An antibody Fv against a Halomonas plasmid-related protein

A proline, set in a short loop between helices, marked this site on a plasmid-related protein from Halomonas. Nearby helices offered mostly polar side chains, while the strands mixed hydrophobic and basic ones. All structures and binding outcomes here were computed, and none was measured.

Target: MKDTKLSLEESLLNKYGPLLTMPQLADLLHRSPDGLRIALQSRQPYTEEINKAKLKIGRRVYFRASQIAELLNSDRLCGDRG

Starting Fv: VH: DVQLQESGPSLVKPSQTLSLTCSVTGDSITGFFGSWIRKFPGNRLEYMGYVFLDDYAYYNPSLKSRISITRDTSKNQYYLDLNSVTTEDTATYYCANGETLYWGQGTLVTVSA VL: DIVLTQSPATLSVTPGNSVSLSCRASQSVLDELHWYQQKSHESPRLLIKAASTLESGIPSRFSGSGSGTDFTLSINSVETEDFGMYFCQQNFFQPPTFGGGTKLEIK

Folding the sequences together gives this model.
């Protein structure tokens, strides 16, 4: 019997790794990749919090899994659960 | 043209640490994922893990207590350390650069008493 | 882990004919499925990334299709240089995983 409950951060690390791509973040948030990409261009409170986790290397965009887990745990994504 | 070359011992005894170096020429590794993959006898491939920037690494859970992947951007090299090897770790080891894999030449490592 | 099942294990073909190689994922990986070729005594080479995007320098007789769980690599008019092993790989879920391979050999 597995009796250890993983933290949200550990679960994200196991499923996607320490850096999430846009499609992976979309999968986590139950959105299409294109839908999420468009939403993150807006200046809504929840998108601004998600964009703080963004890491951009040239044209490549990632989101730090630890920061996404923190936002989800803190409920800073008020009213937008996906 | 970017080229990757693995180097290190071809023979390692059980219980020792396998240490390999990947030398990259033709471009800087700074902004790229550096990966290690191994191919077992019988053509089975296993992704071992990556390092990206100085702060991010991922290790396959099947190896997590035994594996370390690091890099030195000043030498433009990636490194693999695999502890406590057994004969089941005999494989051809490849480094790779990038999100999709651009593979090195490969080096056969045999673990034998 | 995501299991990638490649079929057939071996595919015998006369040069000039066309073939299709199958890769099926145990769950959806969207389009994050990549194809590699490994000839004898060589390291793997990227052919197709993201299900259908042909890598620069790869002959146009190679193409990829599919999404979700079912993917196909097609080779139109196989040439003698195409014989070897073909692997699919997913990197949407960790750990990244590879298929067992399809050996393309001369009939």
């Amino acid at each position: 019997m597995k009796d250890t409950k993983l933290s949200l951060e550990e679960s994200l690390l196991n499923k996607y790794g320490p850096l999430l791509t846009m499609p992976q973040l979309a999968d986590l948030l139950h959105r299409s990749p294109d839908g999420l990409r468009i939403a993150l261009q807006s200046r809504q409170p929840y998108t601004e919090e998600i964009n703080k986790a963004k890491l951009k290397i040239g044209r490549r965009v990632y989101f730090r899994a630890s920061q996404i887990a923190e936002l989800l745990n803190s409920d800073r994504l008020c009213g937008d659960r996906g | 043209d970017v080229q990757l070359q693995e180097s290190g011992p071809s023979l390692v005894k059980p219980s020792q640490t396998l240490s390999l170096t990947c030398s990259v020429t033709g471009d800087s590794i700074t902004g790229f994922f550096g990966s290690w993959i191994r191919k077992f006898p019988g053509n089975r491939l296993e992704y071992m893990g990556y390092v990206f920037l100085d702060d991010y690494a991922y290790y396959n859970p099947s190896l997590k207590s035994r594996i370390s992947i690091t890099r030195d951007t000043s030498k433009n090299q990636y490194y693999l350390d695999l502890n406590s090897v057994t004969t089941e770790d005999t494989a051809t080891y490849y480094c790779a650069n990038g999100e999709t894999l651009y593979w090195g030449q490969g080096t056969l490592v045999t673990v034998s008493a | 882990d995501i299991v990638l099942t490649q079929s057939p294990a071996t595919l015998s073909v006369t040069p000039g004919n066309s073939v299709s190689l199958s890769c099926r994922a145990s769950q959806s990986v969207l389009d994050e499925l990549h194809w590699y070729q490994q000839k004898s005594h060589e390291s793997p080479r990227l052919l197709i990334k993201a299900a259908s995007t042909l890598e620069s320098g790869i002959p146009s007789r190679f193409s990829g299709s599919g999404s979700g769980t079912d993917f196909t690599l097609s080779i139109n008019s196989v040439e003698t240089e195409d014989f070897g092993m073909y692997f699919c790989q997913q990197n949407f879920f960790q750990p990244p995983t590879f298929g067992g391979g399809t050996k393309l050999e001369i009939k």

Numbering is sequential along each chain. Binder residues are labelled heavy or light.

In the starting model, heavy Y50 and Y56 lay against that proline, target P18. Heavy F33, F52 and E99 gathered around target Y62, and the light CDR3 met target K15, Y16, P23, Q24 and D27. This design served as the first lead.

1. Were heavy Y50→G/F52→N and light L30→I/Q94→A adopted, the target was predicted to be held far more weakly. No reliable pose emerged. In the current lead, heavy Y50 covered target P18, heavy F52 rested on target L19 and Y62, and light Q94 hydrogen-bonded to the backbone of target K15 and Y16. Removing both rings and the amide probably cost too much, though their shares could not be separated.

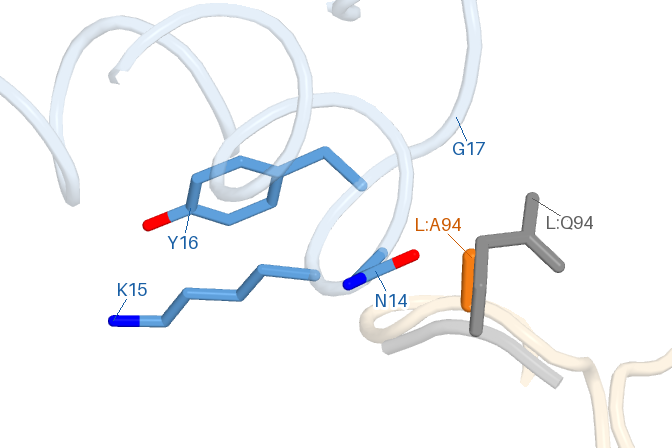
Light Q94→A laid onto the earlier pose near target K15 and Y16, with the old side chain gray, the new one orange and target residues blue. The close-ups each come from a single predicted structure, whose polar contacts are dashed; the description keeps to bonds found in a majority of the models.

2. The heavy F32→Y/A57→Y and light Q94→D mutant was compared with the current lead, and its predicted binding was judged far worse. Again the pose was uncertain. Both heavy positions had only grazed the target, making light Q94 a suspect: aspartate is shorter and cannot donate a side-chain hydrogen bond to the backbone of target Y16. Crowding by the new tyrosines was also possible.

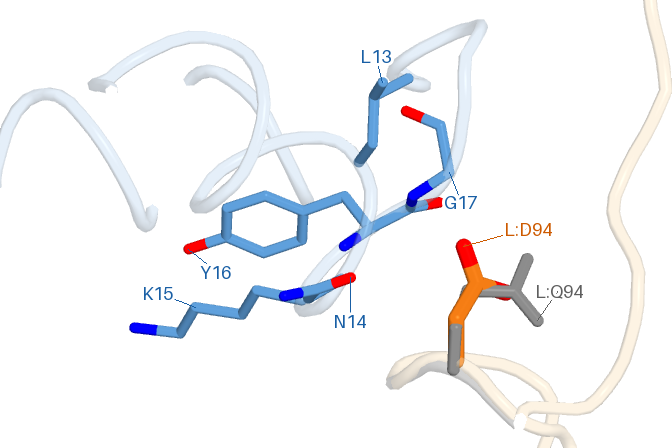
Light Q94→D laid onto the earlier pose beside target K15, Y16 and G17.

3. With heavy F52→Q/Y58→F and light Q94→M in place, modelled engagement was far worse than for the current lead. The complex could not be placed with confidence. Methionine kept roughly the reach of light Q94 without its amide, while glutamine at heavy 52 put a polar group where a ring had covered target L19 and Y62. Either could have mattered.

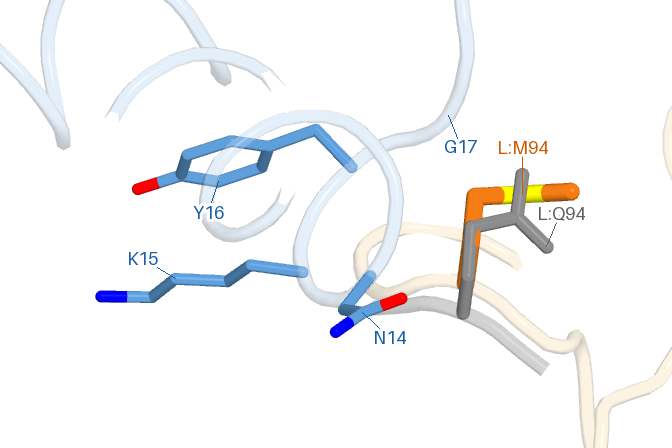
Light Q94→M laid onto the earlier pose beside target K15, Y16 and G17.

4. Heavy F32→D/A57→I and light F93→Y were worth a look, because together they improved predicted binding. Light Y93 stayed against target K15 and Y16, and its added hydroxyl hydrogen-bonded to target D27. That seemed the likeliest source of the gain, since heavy D32 made no lasting contact and heavy I57 only brushed target P18. This mutant became the current lead.

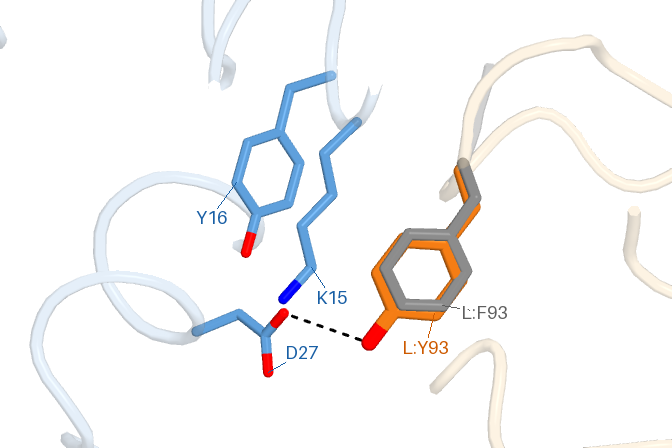
Light F93→Y with target K15, Y16 and D27.

5. When heavy G31→V/I57→K and light F92→T went into the binder, predicted affinity fell steeply. Light T92 kept the backbone hydrogen bond to target Q24 but lost the ring's contact with target P23, Q24 and D27, suggesting that threonine was too small. Heavy V31 merely grazed target I57, and heavy K57 found no partner. The pose shifted, taking heavy F33 off target Y62 and breaking the bond from heavy Y56 to target R64.

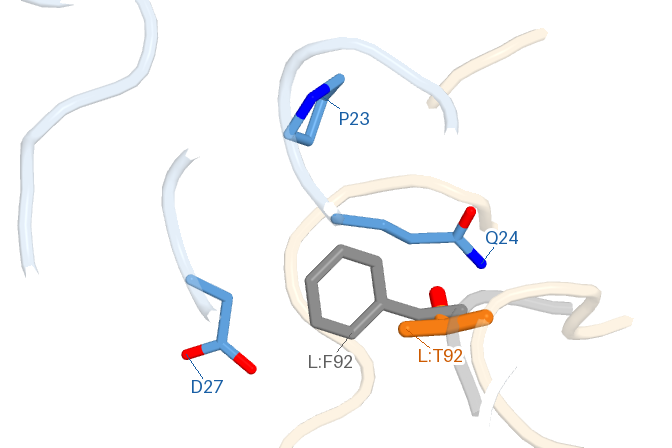
Light F92→T with target P23, Q24 and D27.

6. Were heavy G31→I/Y50→V and light Y93→F adopted, a weaker hold on the target was expected. Heavy I31 gained contact with target I57 and a backbone hydrogen bond to target R60. However, heavy V50 no longer reached target P18, and light F93 lacked the hydroxyl for target D27. Those losses apparently outweighed the gains.

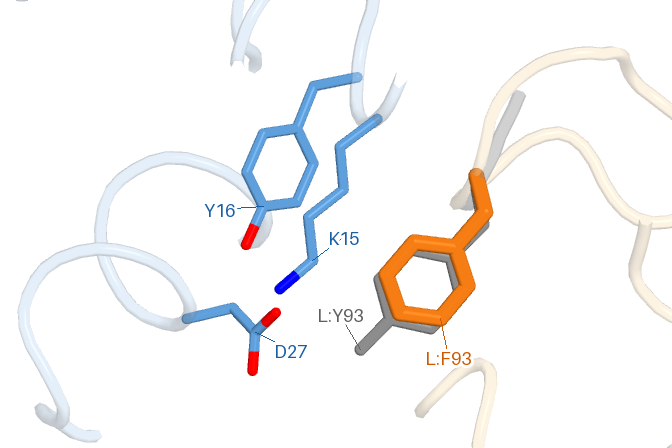
Light Y93→F with target K15, Y16 and D27.

7. The heavy G31→L/Y56→I/Y58→A and light Y93→W mutant was set against the current lead, and its computed binding was far worse. Heavy I56 still touched target P18 and L19 but gave up target L55 and the hydrogen bond to target R64. Light W93 covered target K15 and Y16 without bonding to target D27, and light Q94 lost its bond to target Y16. New contacts, including heavy A58 on target P18 and a salt bridge from heavy D32 to target R60, evidently did not compensate.

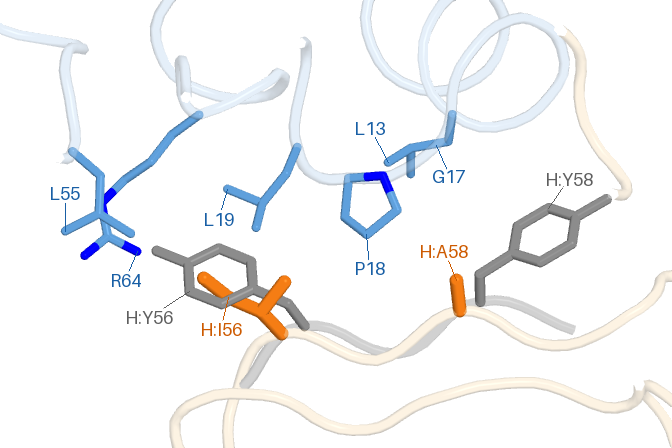
Heavy Y56→I/Y58→A with target P18, L19, L55 and R64.

8. With heavy Y56→H and light E32→R/F92→V in place, the target was predicted to be engaged far worse than by the current lead. No dependable pose was found. The replacements shrank the side chains that had covered target L19 and Q24 and reversed a charge beside target P23, but there were no new contacts to show which mattered.

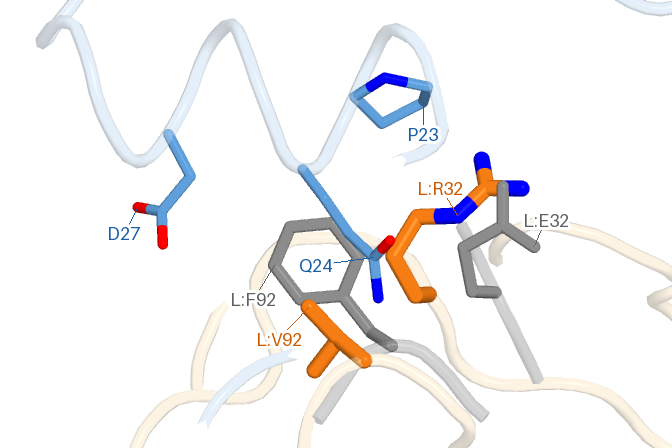
Light F92→V/E32→R with target P23, Q24 and D27.

9. Heavy Y50→V and light F92→Y/Y93→K were worth a look, because they sharply impaired predicted binding. The model settled on no trustworthy pose. Lysine might in principle have paired with target D27, but it removed the ring lying on target K15 and Y16. Valine at heavy 50 had already failed to reach target P18 in mutant 6, and the effect of light Y92 was unresolved.

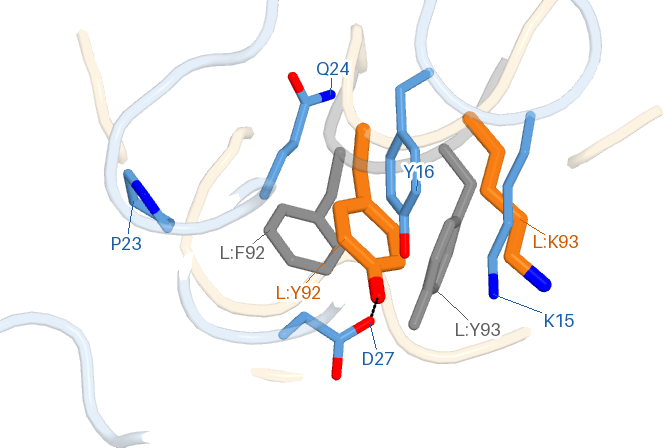
Light F92→Y/Y93→K with target K15, Y16, P23, Q24 and D27.

10. When heavy G31→N and light N91→V/F92→L were introduced, predicted affinity rose. Heavy N31 settled against target I57 and made a backbone hydrogen bond to target R60, which also formed a salt bridge with heavy D32. Light L92 kept its backbone bond and its contact with target Q24 and D27, while light E32 took over target P23. A ring thus seemed unnecessary at light 92. Light V91 stayed peripheral. All three replacements passed into the current lead.

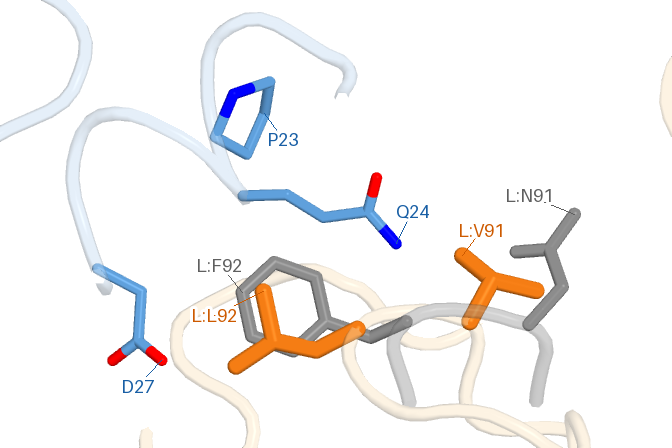
Light F92→L/N91→V with target P23, Q24 and D27.

11. Were heavy N31→P/F33→Y/Y50→D/Y56→R adopted, the target was expected to be held far more weakly. The pose could not be determined. Charged groups replaced both tyrosines over target P18, a poor match for its nonpolar ring, and heavy R56 may have been repelled by target R64. Proline could also have distorted the heavy CDR1.

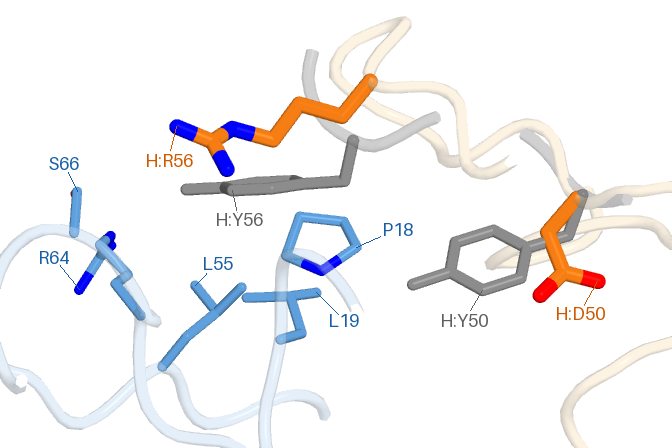
Heavy Y56→R/Y50→D laid onto the earlier pose near target P18, L19, L55 and R64.

12. The heavy F33→I/Y56→H and light P96→Y mutant was judged about equivalent to the current lead in predicted binding. Heavy I33 reached target L19 and I57 as well as Y62, and heavy Y50 gained a hydrogen bond to the backbone of target L19. Heavy H56 lay against target L19 and R64 but lost target P18, L55 and the hydrogen bond to R64. Heavy N31 and light Q94 each lost a hydrogen bond too. Gains and losses appeared to cancel, and the current lead was kept.

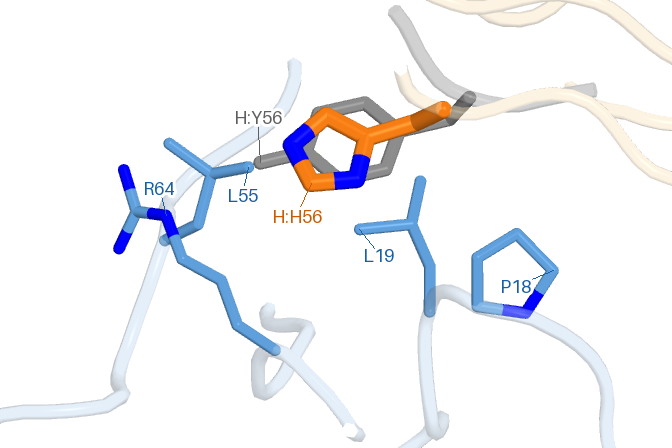
Heavy Y56→H with target P18, L19, L55 and R64.

13. With heavy N31→Q/Y50→E and light L92→S in place, modelled engagement was far worse than for the current lead. Heavy E50 left target P18, and heavy Q31 only skimmed target I57. Light S92 retained just the backbone bond to target Q24, much like threonine in mutant 5. Again the pose shifted, and the links to target R60 from heavy D32 and to target R64 from heavy Y56 broke.

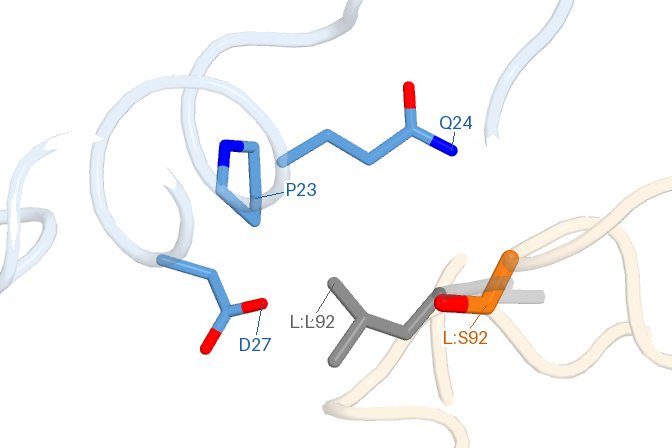
Light L92→S with target P23, Q24 and D27.

14. Heavy T30→S/F33→I/L53→N and light P96→Y were worth a look, because they improved predicted binding. Heavy I33 spanned target I57 and Y62, heavy Y50 bonded to the backbone of target L19, and heavy N31 traded target R60 for hydrogen bonds to the backbone of target G58. Light Q94 lost its bond to target Y16, so that bond was apparently dispensable. Heavy S30 and N53 made no lasting contact, and light Y96 only grazed target Q24. Keeping heavy Y56 may explain the advantage over mutant 12, although heavy 30 and 53 differed too. This became the current lead.

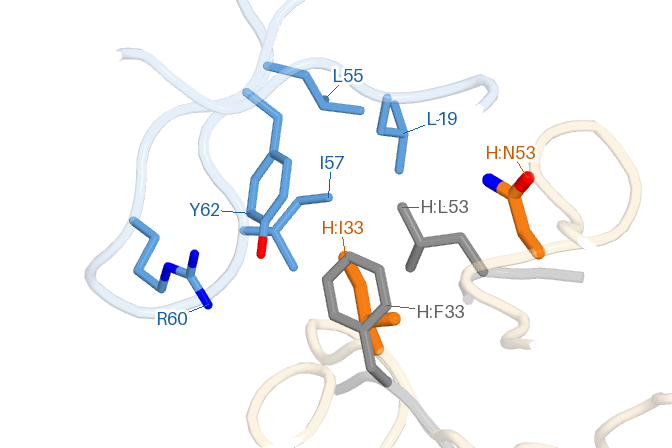
Heavy F33→I/L53→N with target L19, L55, I57, R60 and Y62.

15. When heavy N31→Q/Y56→F/I57→L were put in, predicted affinity held about level. Heavy Q31 lost the hydrogen bonds to target G58. Heavy F56 no longer bonded to target R64 but still lay against it and target P18 and L19, and it took over target L55 from heavy F52. Heavy L57 stayed marginal. The contacts did not fully explain why the lost bonds cost so little. The current lead was retained.

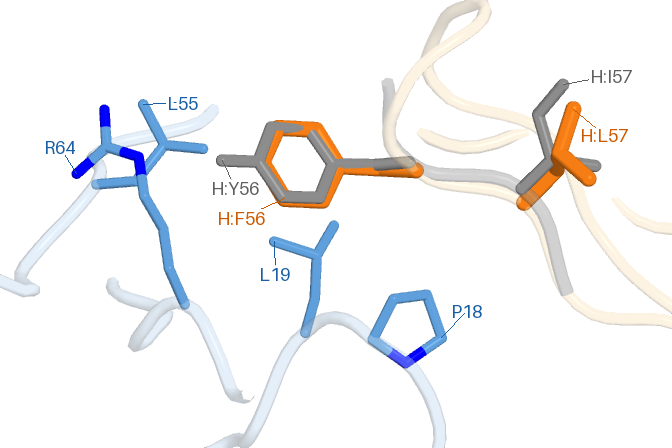
Heavy Y56→F/I57→L with target P18, L19, L55 and R64.

Mutant 14 was the best overall, with a confidently modelled interface and predicted binding far better than the start. It carried heavy T30→S/G31→N/F32→D/F33→I/L53→N/A57→I and light N91→V/F92→L/F93→Y/P96→Y.

Final Fv: VH: DVQLQESGPSLVKPSQTLSLTCSVTGDSISNDIGSWIRKFPGNRLEYMGYVFNDDYIYYNPSLKSRISITRDTSKNQYYLDLNSVTTEDTATYYCANGETLYWGQGTLVTVSA VL: DIVLTQSPATLSVTPGNSVSLSCRASQSVLDELHWYQQKSHESPRLLIKAASTLESGIPSRFSGSGSGTDFTLSINSVETEDFGMYFCQQVLYQPYTFGGGTKLEIK

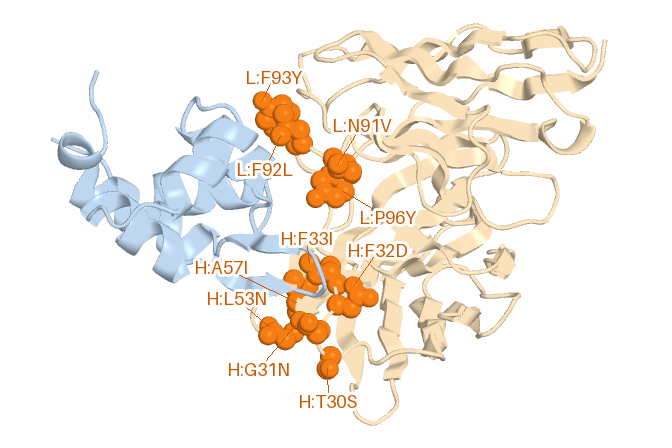
The final complex, with the target pale blue, the binder pale orange and side chains that differ from the start as orange spheres.

The predictions favored aromatic cover over target P18 and L19, supplied by heavy Y50, F52 and Y56. Heavy 56 also accepted phenylalanine or histidine in some combinations, so its ring seemed more important than its hydroxyl. Toward the strands, they favored isoleucine at heavy 33 against target I57 and Y62, and asparagine at heavy 31 near target G58, though glutamine could be tolerated. Heavy E99, never varied, paired with target R60 and Y62.

On the helical side, the predictions favored leucine or phenylalanine at light 92 against target Q24 and D27, tyrosine at light 93 to cover target K15 and Y16 while bonding to D27, and glutamine kept at light 94. They argued against small or acidic residues at heavy 50, polar ones at heavy 52, isoleucine or arginine at heavy 56, and short side chains at light 92. Because replacements always came in groups, each of these preferences remained an inference.